# Mutations in a nanobody directed at acylphosphatase

The target is acylphosphatase from Bacteroidota.

Target sequence: MNSLTRAGITVSGRVQGVGFRMWVKHQARSLDLSGFVRNCPDGSVYVEAEGGKEHVMQLISLCSTGPERSQVVDISYSFMPPTGTPEFIIR

Starting nanobody, numbered sequentially along the chain: QVQLQESGGGLVQPGGSLRLSCAASGTDASSEFMGWYRQAPGKERELVASIVYESFPNYAESVEGRFTISRDNVKNTLYLQMNSLKPEDTAMYYCRDFERQSWGQGTQVTVSS

All structures and binding effects described here are computed rather than measured.

## E to D at position 32, V to E at position 52

The D32/E52 mutant is predicted to lose much of its binding strength against the starting design, which remains the running best. Binder E32 in CDR1 forms a salt bridge with target K53, and V52 in CDR2 rests against target M57. The mutant has no reliable bound structure. Aspartate may fall short of the lysine, while glutamate puts a charge beside a nonpolar side chain.

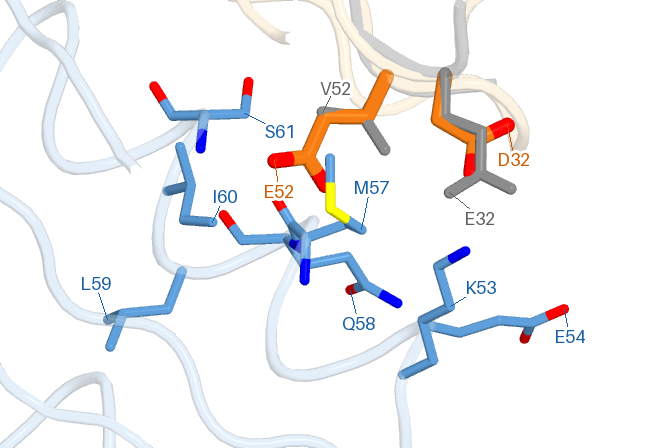
E to D at position 32 and V to E at position 52, overlaid on the earlier pose near target K53 and M57, with old side chains gray, new ones orange and target residues blue. These views use one predicted model apiece and draw its polar contacts as dashes; the description keeps to bonds found in a majority of the models.

## F to N at position 33, Y to F at position 59, R to K at position 96

With N33, F59 and K96, predicted affinity decreases sharply. Binder F33 in CDR1 covers target M57, I60, S61 and Y77, Y59 grazes target T65, and R96 in CDR3 pairs with target D74. The mutant cannot be placed confidently. Lysine preserves the charge, so the small polar amide on a largely hydrophobic patch is a plausible culprit.

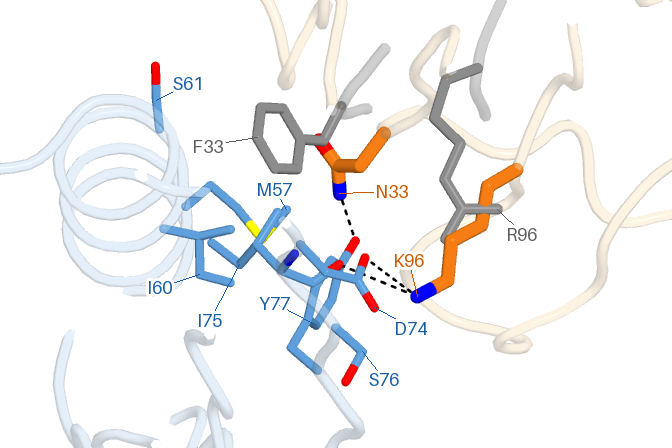
F to N at position 33 and R to K at position 96, with target M57, D74 and Y77.

## F to P at position 33

For the P33 mutant, computed binding strength shrinks drastically, and no dependable complex emerges. Proline lacks the ring's reach toward target M57, I60 and Y77, and may also distort CDR1 by constraining its backbone.

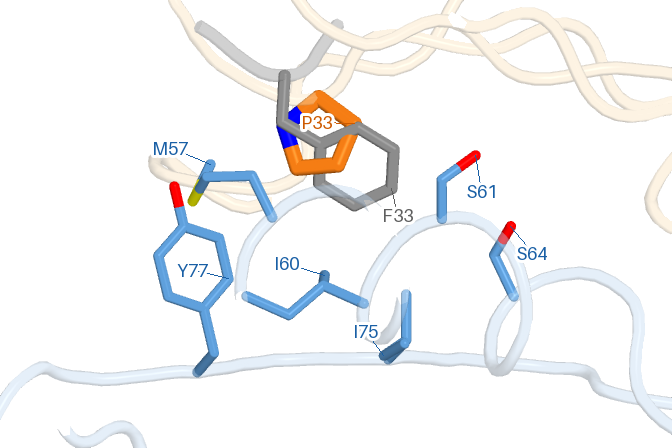
F to P at position 33, with target M57, I60 and Y77.

## Y to E at position 53, N to S at position 58

Modelled engagement by the E53/S58 mutant wanes steeply. In CDR2, Y53 lies against target E54 and M57, while N58 hydrogen-bonds to the backbone of target S61 and touches target T65. The new contacts are uncertain, but glutamate could repel target E54, and serine may be too short to keep the hydrogen bond.

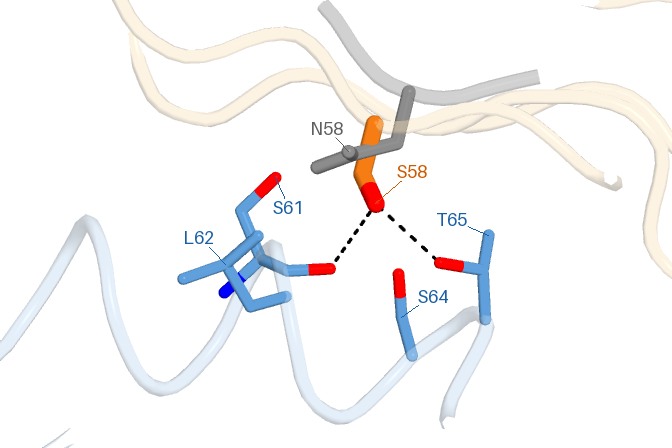
N to S at position 58, with target S61 and T65.

## Y to F at position 53, F to K at position 56

The expected effect of F53 with K56 is greatly reduced binding. Binder position 53 loses only a hydroxyl, whereas position 56 in CDR2 trades a ring lying against target Q58 for a flexible, charged chain. The second change looks more disruptive, although no trustworthy pose confirms this.

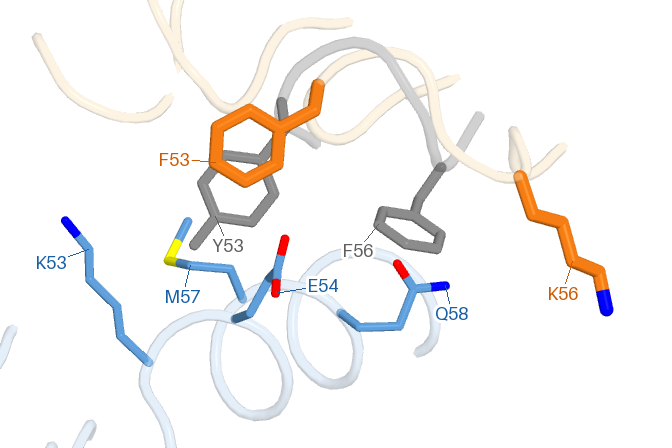
Y to F at position 53 and F to K at position 56, with target E54, M57 and Q58.

## V to T at position 52, S to G at position 55, N to A at position 58

The predicted change in binding for T52, G55 and A58 is an increase, and this mutant becomes the running best. T52, similar in shape to valine, keeps the contact with target M57. Position 55 has no lasting contact before or after. A58 gives up the asparagine's hydrogen bond and its contact with target T65, and sits against target S61.

Elsewhere, binder Y53 leaves the target, F33 gains target S64, and the framework joins in: Y37 hydrogen-bonds to target D74 and E44 meets target V73. A less bulky, more flexible CDR2 may let the nanobody settle differently, but no single mutation can be credited.

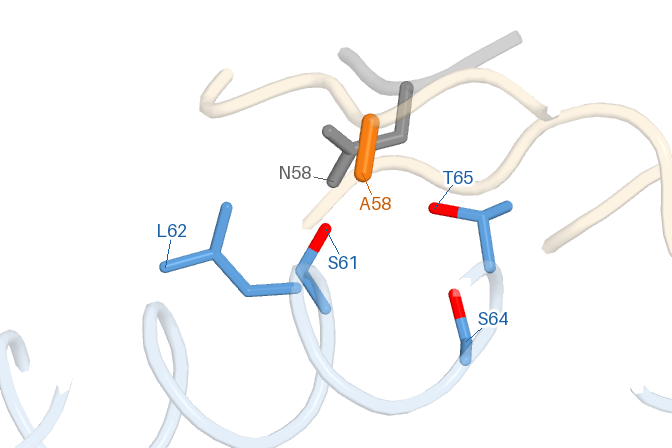
N to A at position 58, with target S61 and T65.

## F to M at position 33

The modelled interaction of the M33 mutant loses strength against the running best. Methionine retains target M57, I60, S61 and Y77 but releases S64. Binder E32 and R96 gain contacts, yet E44 leaves target V73, and L47 and S50 lose hydrogen bonds to the target backbone at V72 and S61. The flexible chain seems to shift the seating of the wider interface.

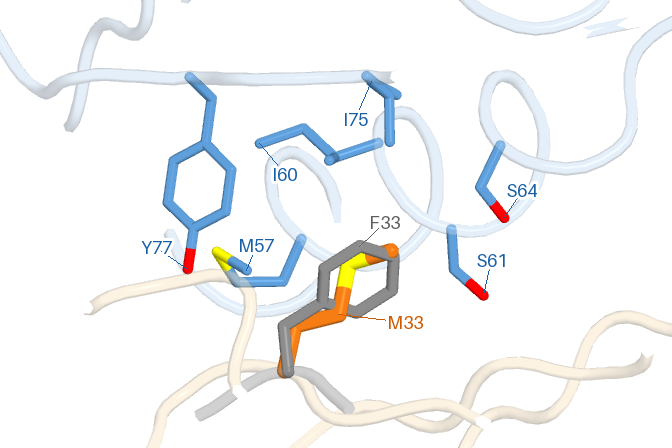
F to M at position 33, with target M57, S64 and Y77.

## F to L at position 33, F to W at position 56, F to Q at position 98

As a result of L33, W56 and Q98, computed affinity falls steeply. In the running best, F33 covers the patch around target M57, F56 spans target Q58, S61 and L62, and F98 in CDR3 meets target I75. With no credible pose the cause stays open: tryptophan may crowd the helix, and polar glutamine is a poor partner for isoleucine.

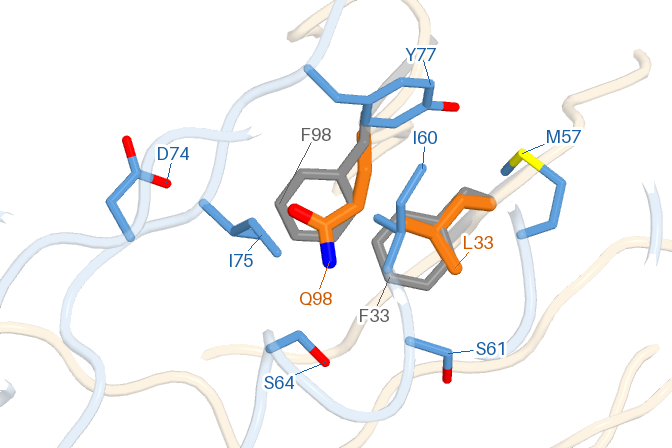
F to L at position 33 and F to Q at position 98, with target M57, I75 and Y77.

## T to S at position 52, F to Y at position 56, P to I at position 57

For the S52/Y56/I57 mutant, predicted binding strength shrinks greatly, and the docking becomes uncertain. Serine removes a methyl group from the residue touching target M57, and tyrosine adds a hydroxyl to the ring beside target L62. Replacing P57, which only brushes target S61, may alter the loop's shape.

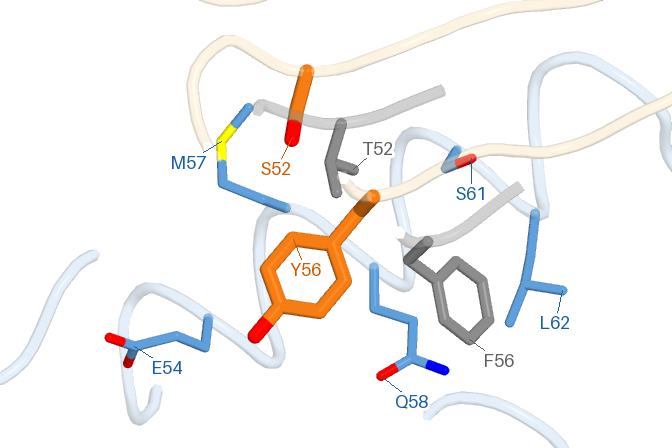
F to Y at position 56 and T to S at position 52, with target M57, Q58 and L62.

## F to L at positions 33 and 56

Engagement by the L33/L56 mutant is expected to wane severely. Both original rings lie along the target helix that carries S61, and the mutant finds no convincing placement there. Leucine remains hydrophobic, but shrinking both residues may leave too little packing surface.

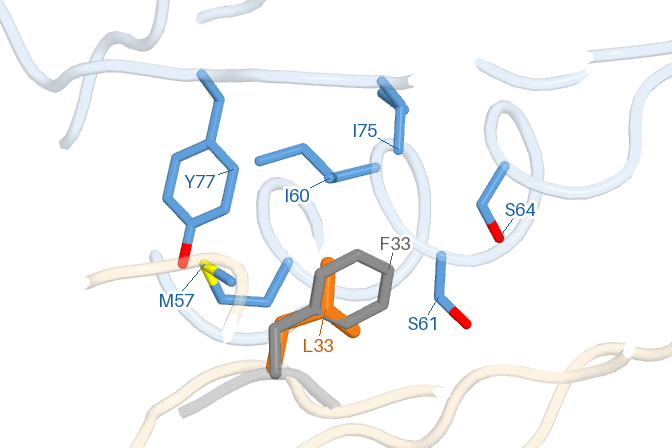
F to L at position 33, with target M57, S61 and Y77.

## F to H at position 56, A to L at position 58, Y to S at position 59

With H56, L58 and S59, modelled binding is far below the running best. Binder F56 and A58 adjoin target S61, and the Y59 backbone hydrogen-bonds to target T65. The new geometry is unresolved. Histidine may be too polar beside target L62, and leucine too large for the alanine's space.

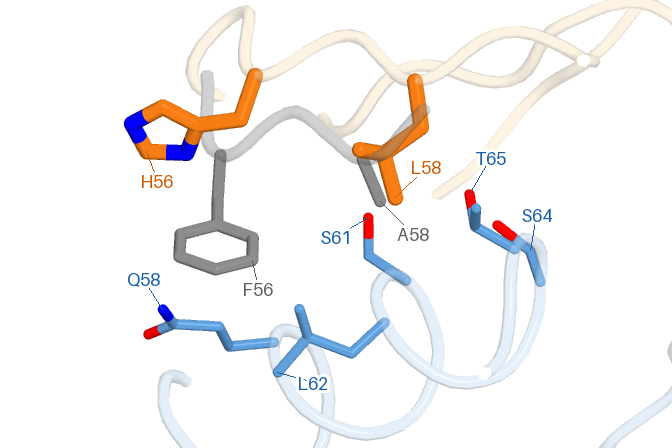
A to L at position 58 and F to H at position 56, with target Q58, S61 and L62.

## P to L at position 57, A to Y at position 58, R to N at position 96

The computed change for L57, Y58 and N96 is a large decrease in binding, with no secure pose. Bulkier residues replace P57 and A58 next to target S61 and could crowd the helix. Neutral asparagine cannot reproduce the R96 salt bridge to target D74.

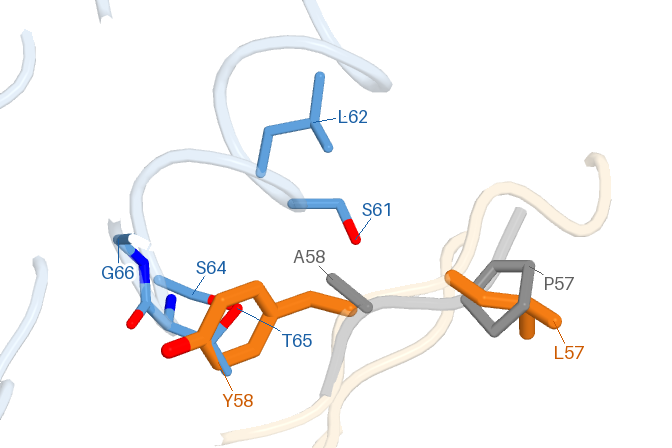
A to Y at position 58 and P to L at position 57, overlaid on the earlier pose near target S61, L62 and T65.

## E to W at positions 54 and 99

The W54/W99 mutant loses much predicted strength against the running best. Binder E54 touches the target's own E54, and binder E99 skims target Y77. Removing a like-charge pairing might seem helpful, so these contacts do not explain the result, and the mutant yields no reliable structure to inspect.

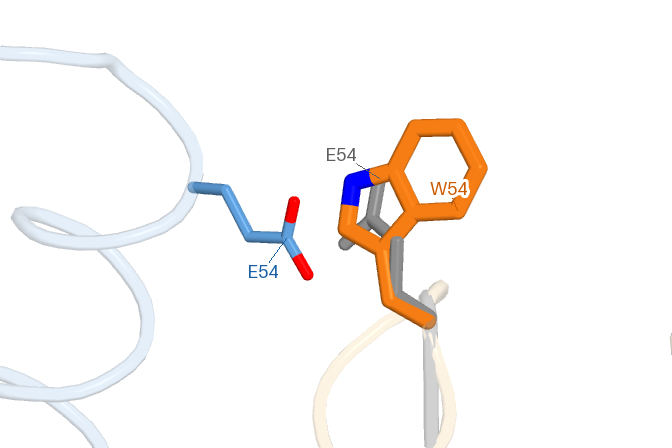
E to W at position 54, overlaid on the earlier pose beside target E54.

## E to Q at position 32, I to Q at position 51

As a result of Q32 and Q51, expected affinity decreases greatly. Q32 loses the salt bridge and only grazes target K53 and M57. Position 51 stays marginal to target S61, while binder E44 loses target V73 and L47 loses its backbone hydrogen bond with target V72. The missing charge probably matters, and glutamine may also unsettle the fold at position 51, which usually points inward.

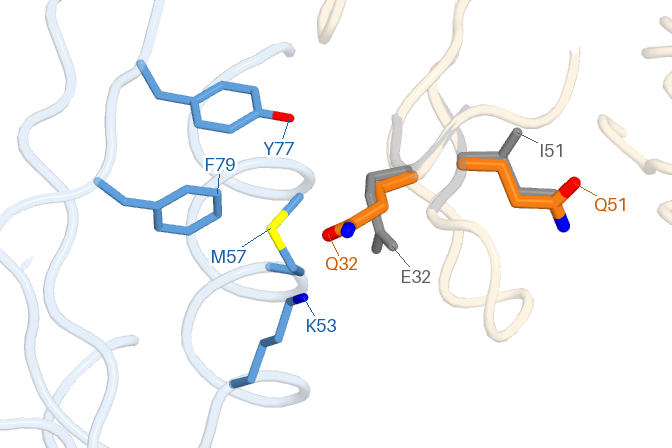
E to Q at position 32 and I to Q at position 51, with target K53 and M57.

## F to Y at position 56, R to V at position 96

For the Y56/V96 mutant, modelled binding strength shrinks sharply, leaving its placement in doubt. Valine cannot pair with target D74 as arginine does, and tyrosine adds a polar group to the ring against target Q58, S61 and L62. Either could be responsible.

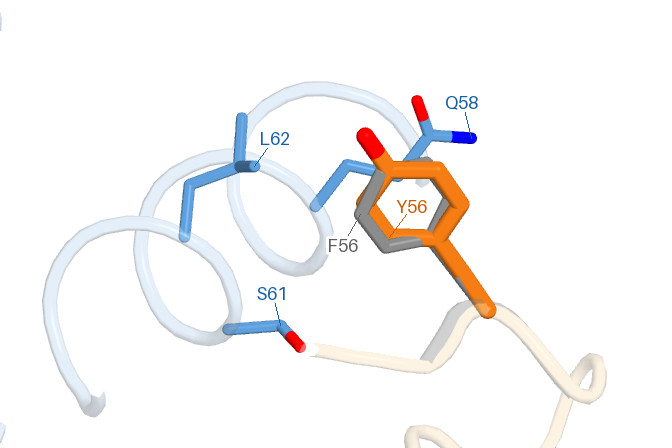
F to Y at position 56, overlaid on the earlier pose near target Q58, S61 and L62.

## F to L at position 33, P to A at position 57

Predicted engagement by the L33/A57 mutant intensifies, and both mutations join the running best. Leucine keeps target S61 and Y77 but gives up M57, I60 and S64. Alanine, like proline, scarcely reaches target S61. Binder E32 gains target M57 and A58 gains target L62, while the F56 backbone loses its hydrogen bond to target S61.

These contacts do not readily explain the gain, though removing proline may let CDR2 relax. The earlier L33 mutants both kept P57 and replaced F56, which suggests that the value of leucine depends on the mutations accompanying it.

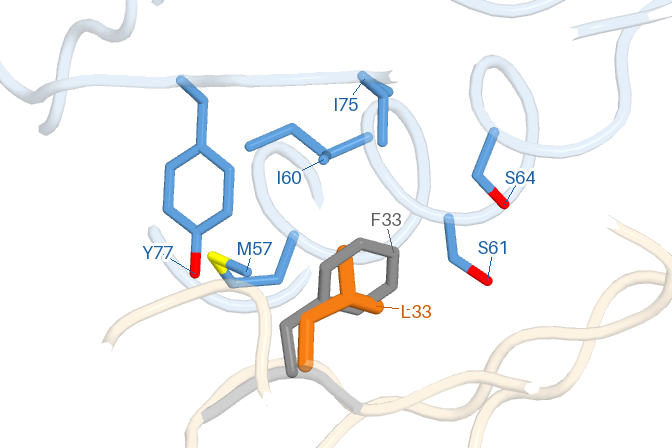
F to L at position 33, with target M57, S61 and Y77.

## Y to R at position 53

The computed effect of R53 is improved binding, and it is carried forward. Neither residue holds a steady target contact, and binder E32 loses its packing against target M57, so direct contacts offer no explanation. Longer-range electrostatics may contribute, since arginine adds positive charge near the E54 residues of both chains.

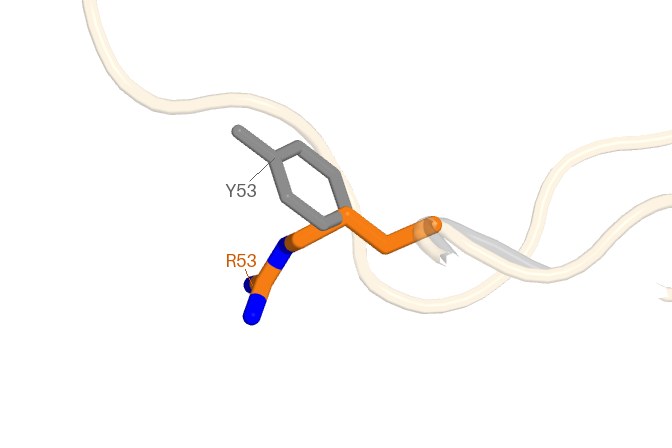
Y to R at position 53, with no target residue near enough to draw.

## L to F at position 33, A to N at position 58

Restoring F33 and N58 brings a large predicted decrease in binding. L33, by now resting only on target S61, gives way to a ring that also reaches target M57, I60 and Y77. Where A58 touches target L62, asparagine adds T65 and a hydrogen bond to S61. However, framework E44 and R45 lose their hold on target V73. Extra bulk against the helix may tilt the binder off that strand, outweighing the local gains.

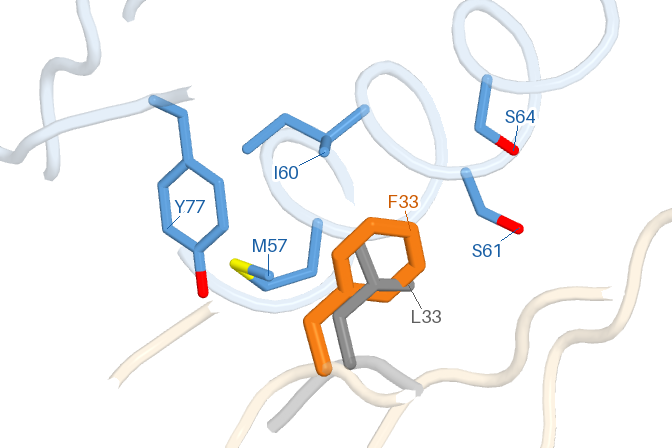
L to F at position 33, with target M57, I60, S61 and Y77.

## R to G at position 96

The modelled interaction of the G96 mutant is far weaker than that of the running best, with no well-defined pose. Glycine removes the salt bridge to target D74 and may also loosen CDR3. As a lone mutation, it points directly to the importance of this arginine.

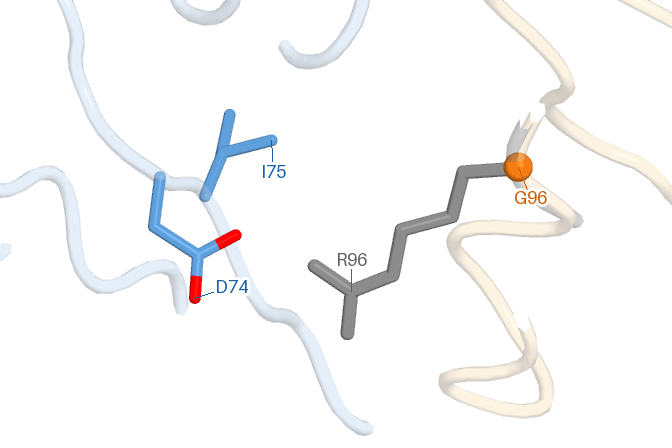
R to G at position 96, overlaid on the earlier pose near target D74 and I75.

## The resulting design

The overall best design carries L33, T52, R53, G55, A57 and A58, and is predicted to bind far more strongly than the starting nanobody.

Final sequence: QVQLQESGGGLVQPGGSLRLSCAASGTDASSELMGWYRQAPGKERELVASITREGFAAYAESVEGRFTISRDNVKNTLYLQMNSLKPEDTAMYYCRDFERQSWGQGTQVTVSS

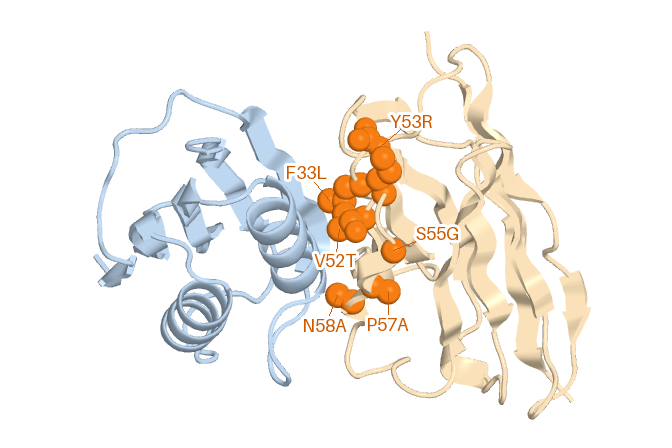
The whole final complex, with the target pale blue, the binder pale orange and side chains that differ from the start as orange spheres.

## What the target asks of a binder

The predictions favor a binder that holds both the target helix from K53 to T65 and the strand from V72 to I75. They favor charge pairing through binder E32 to target K53 and, most clearly, R96 to target D74. Framework Y37, E44, R45 and L47 line the strand, and hydrophobic F98 covers target I75.

Along the helix, the preferred binder combines leucine at 33, threonine at 52 and phenylalanine at 56 with small residues at 55, 57 and 58, although the evidence comes largely from combined mutations. Arginine is favored over tyrosine at 53, even without steady contact.

The predictions disfavor proline or methionine at 33 and glycine at 96, along with every tested combination that replaces E32, F56 or R96 or enlarges A58. They also argue against adding contacts on the helix at the cost of the framework's grip on the strand.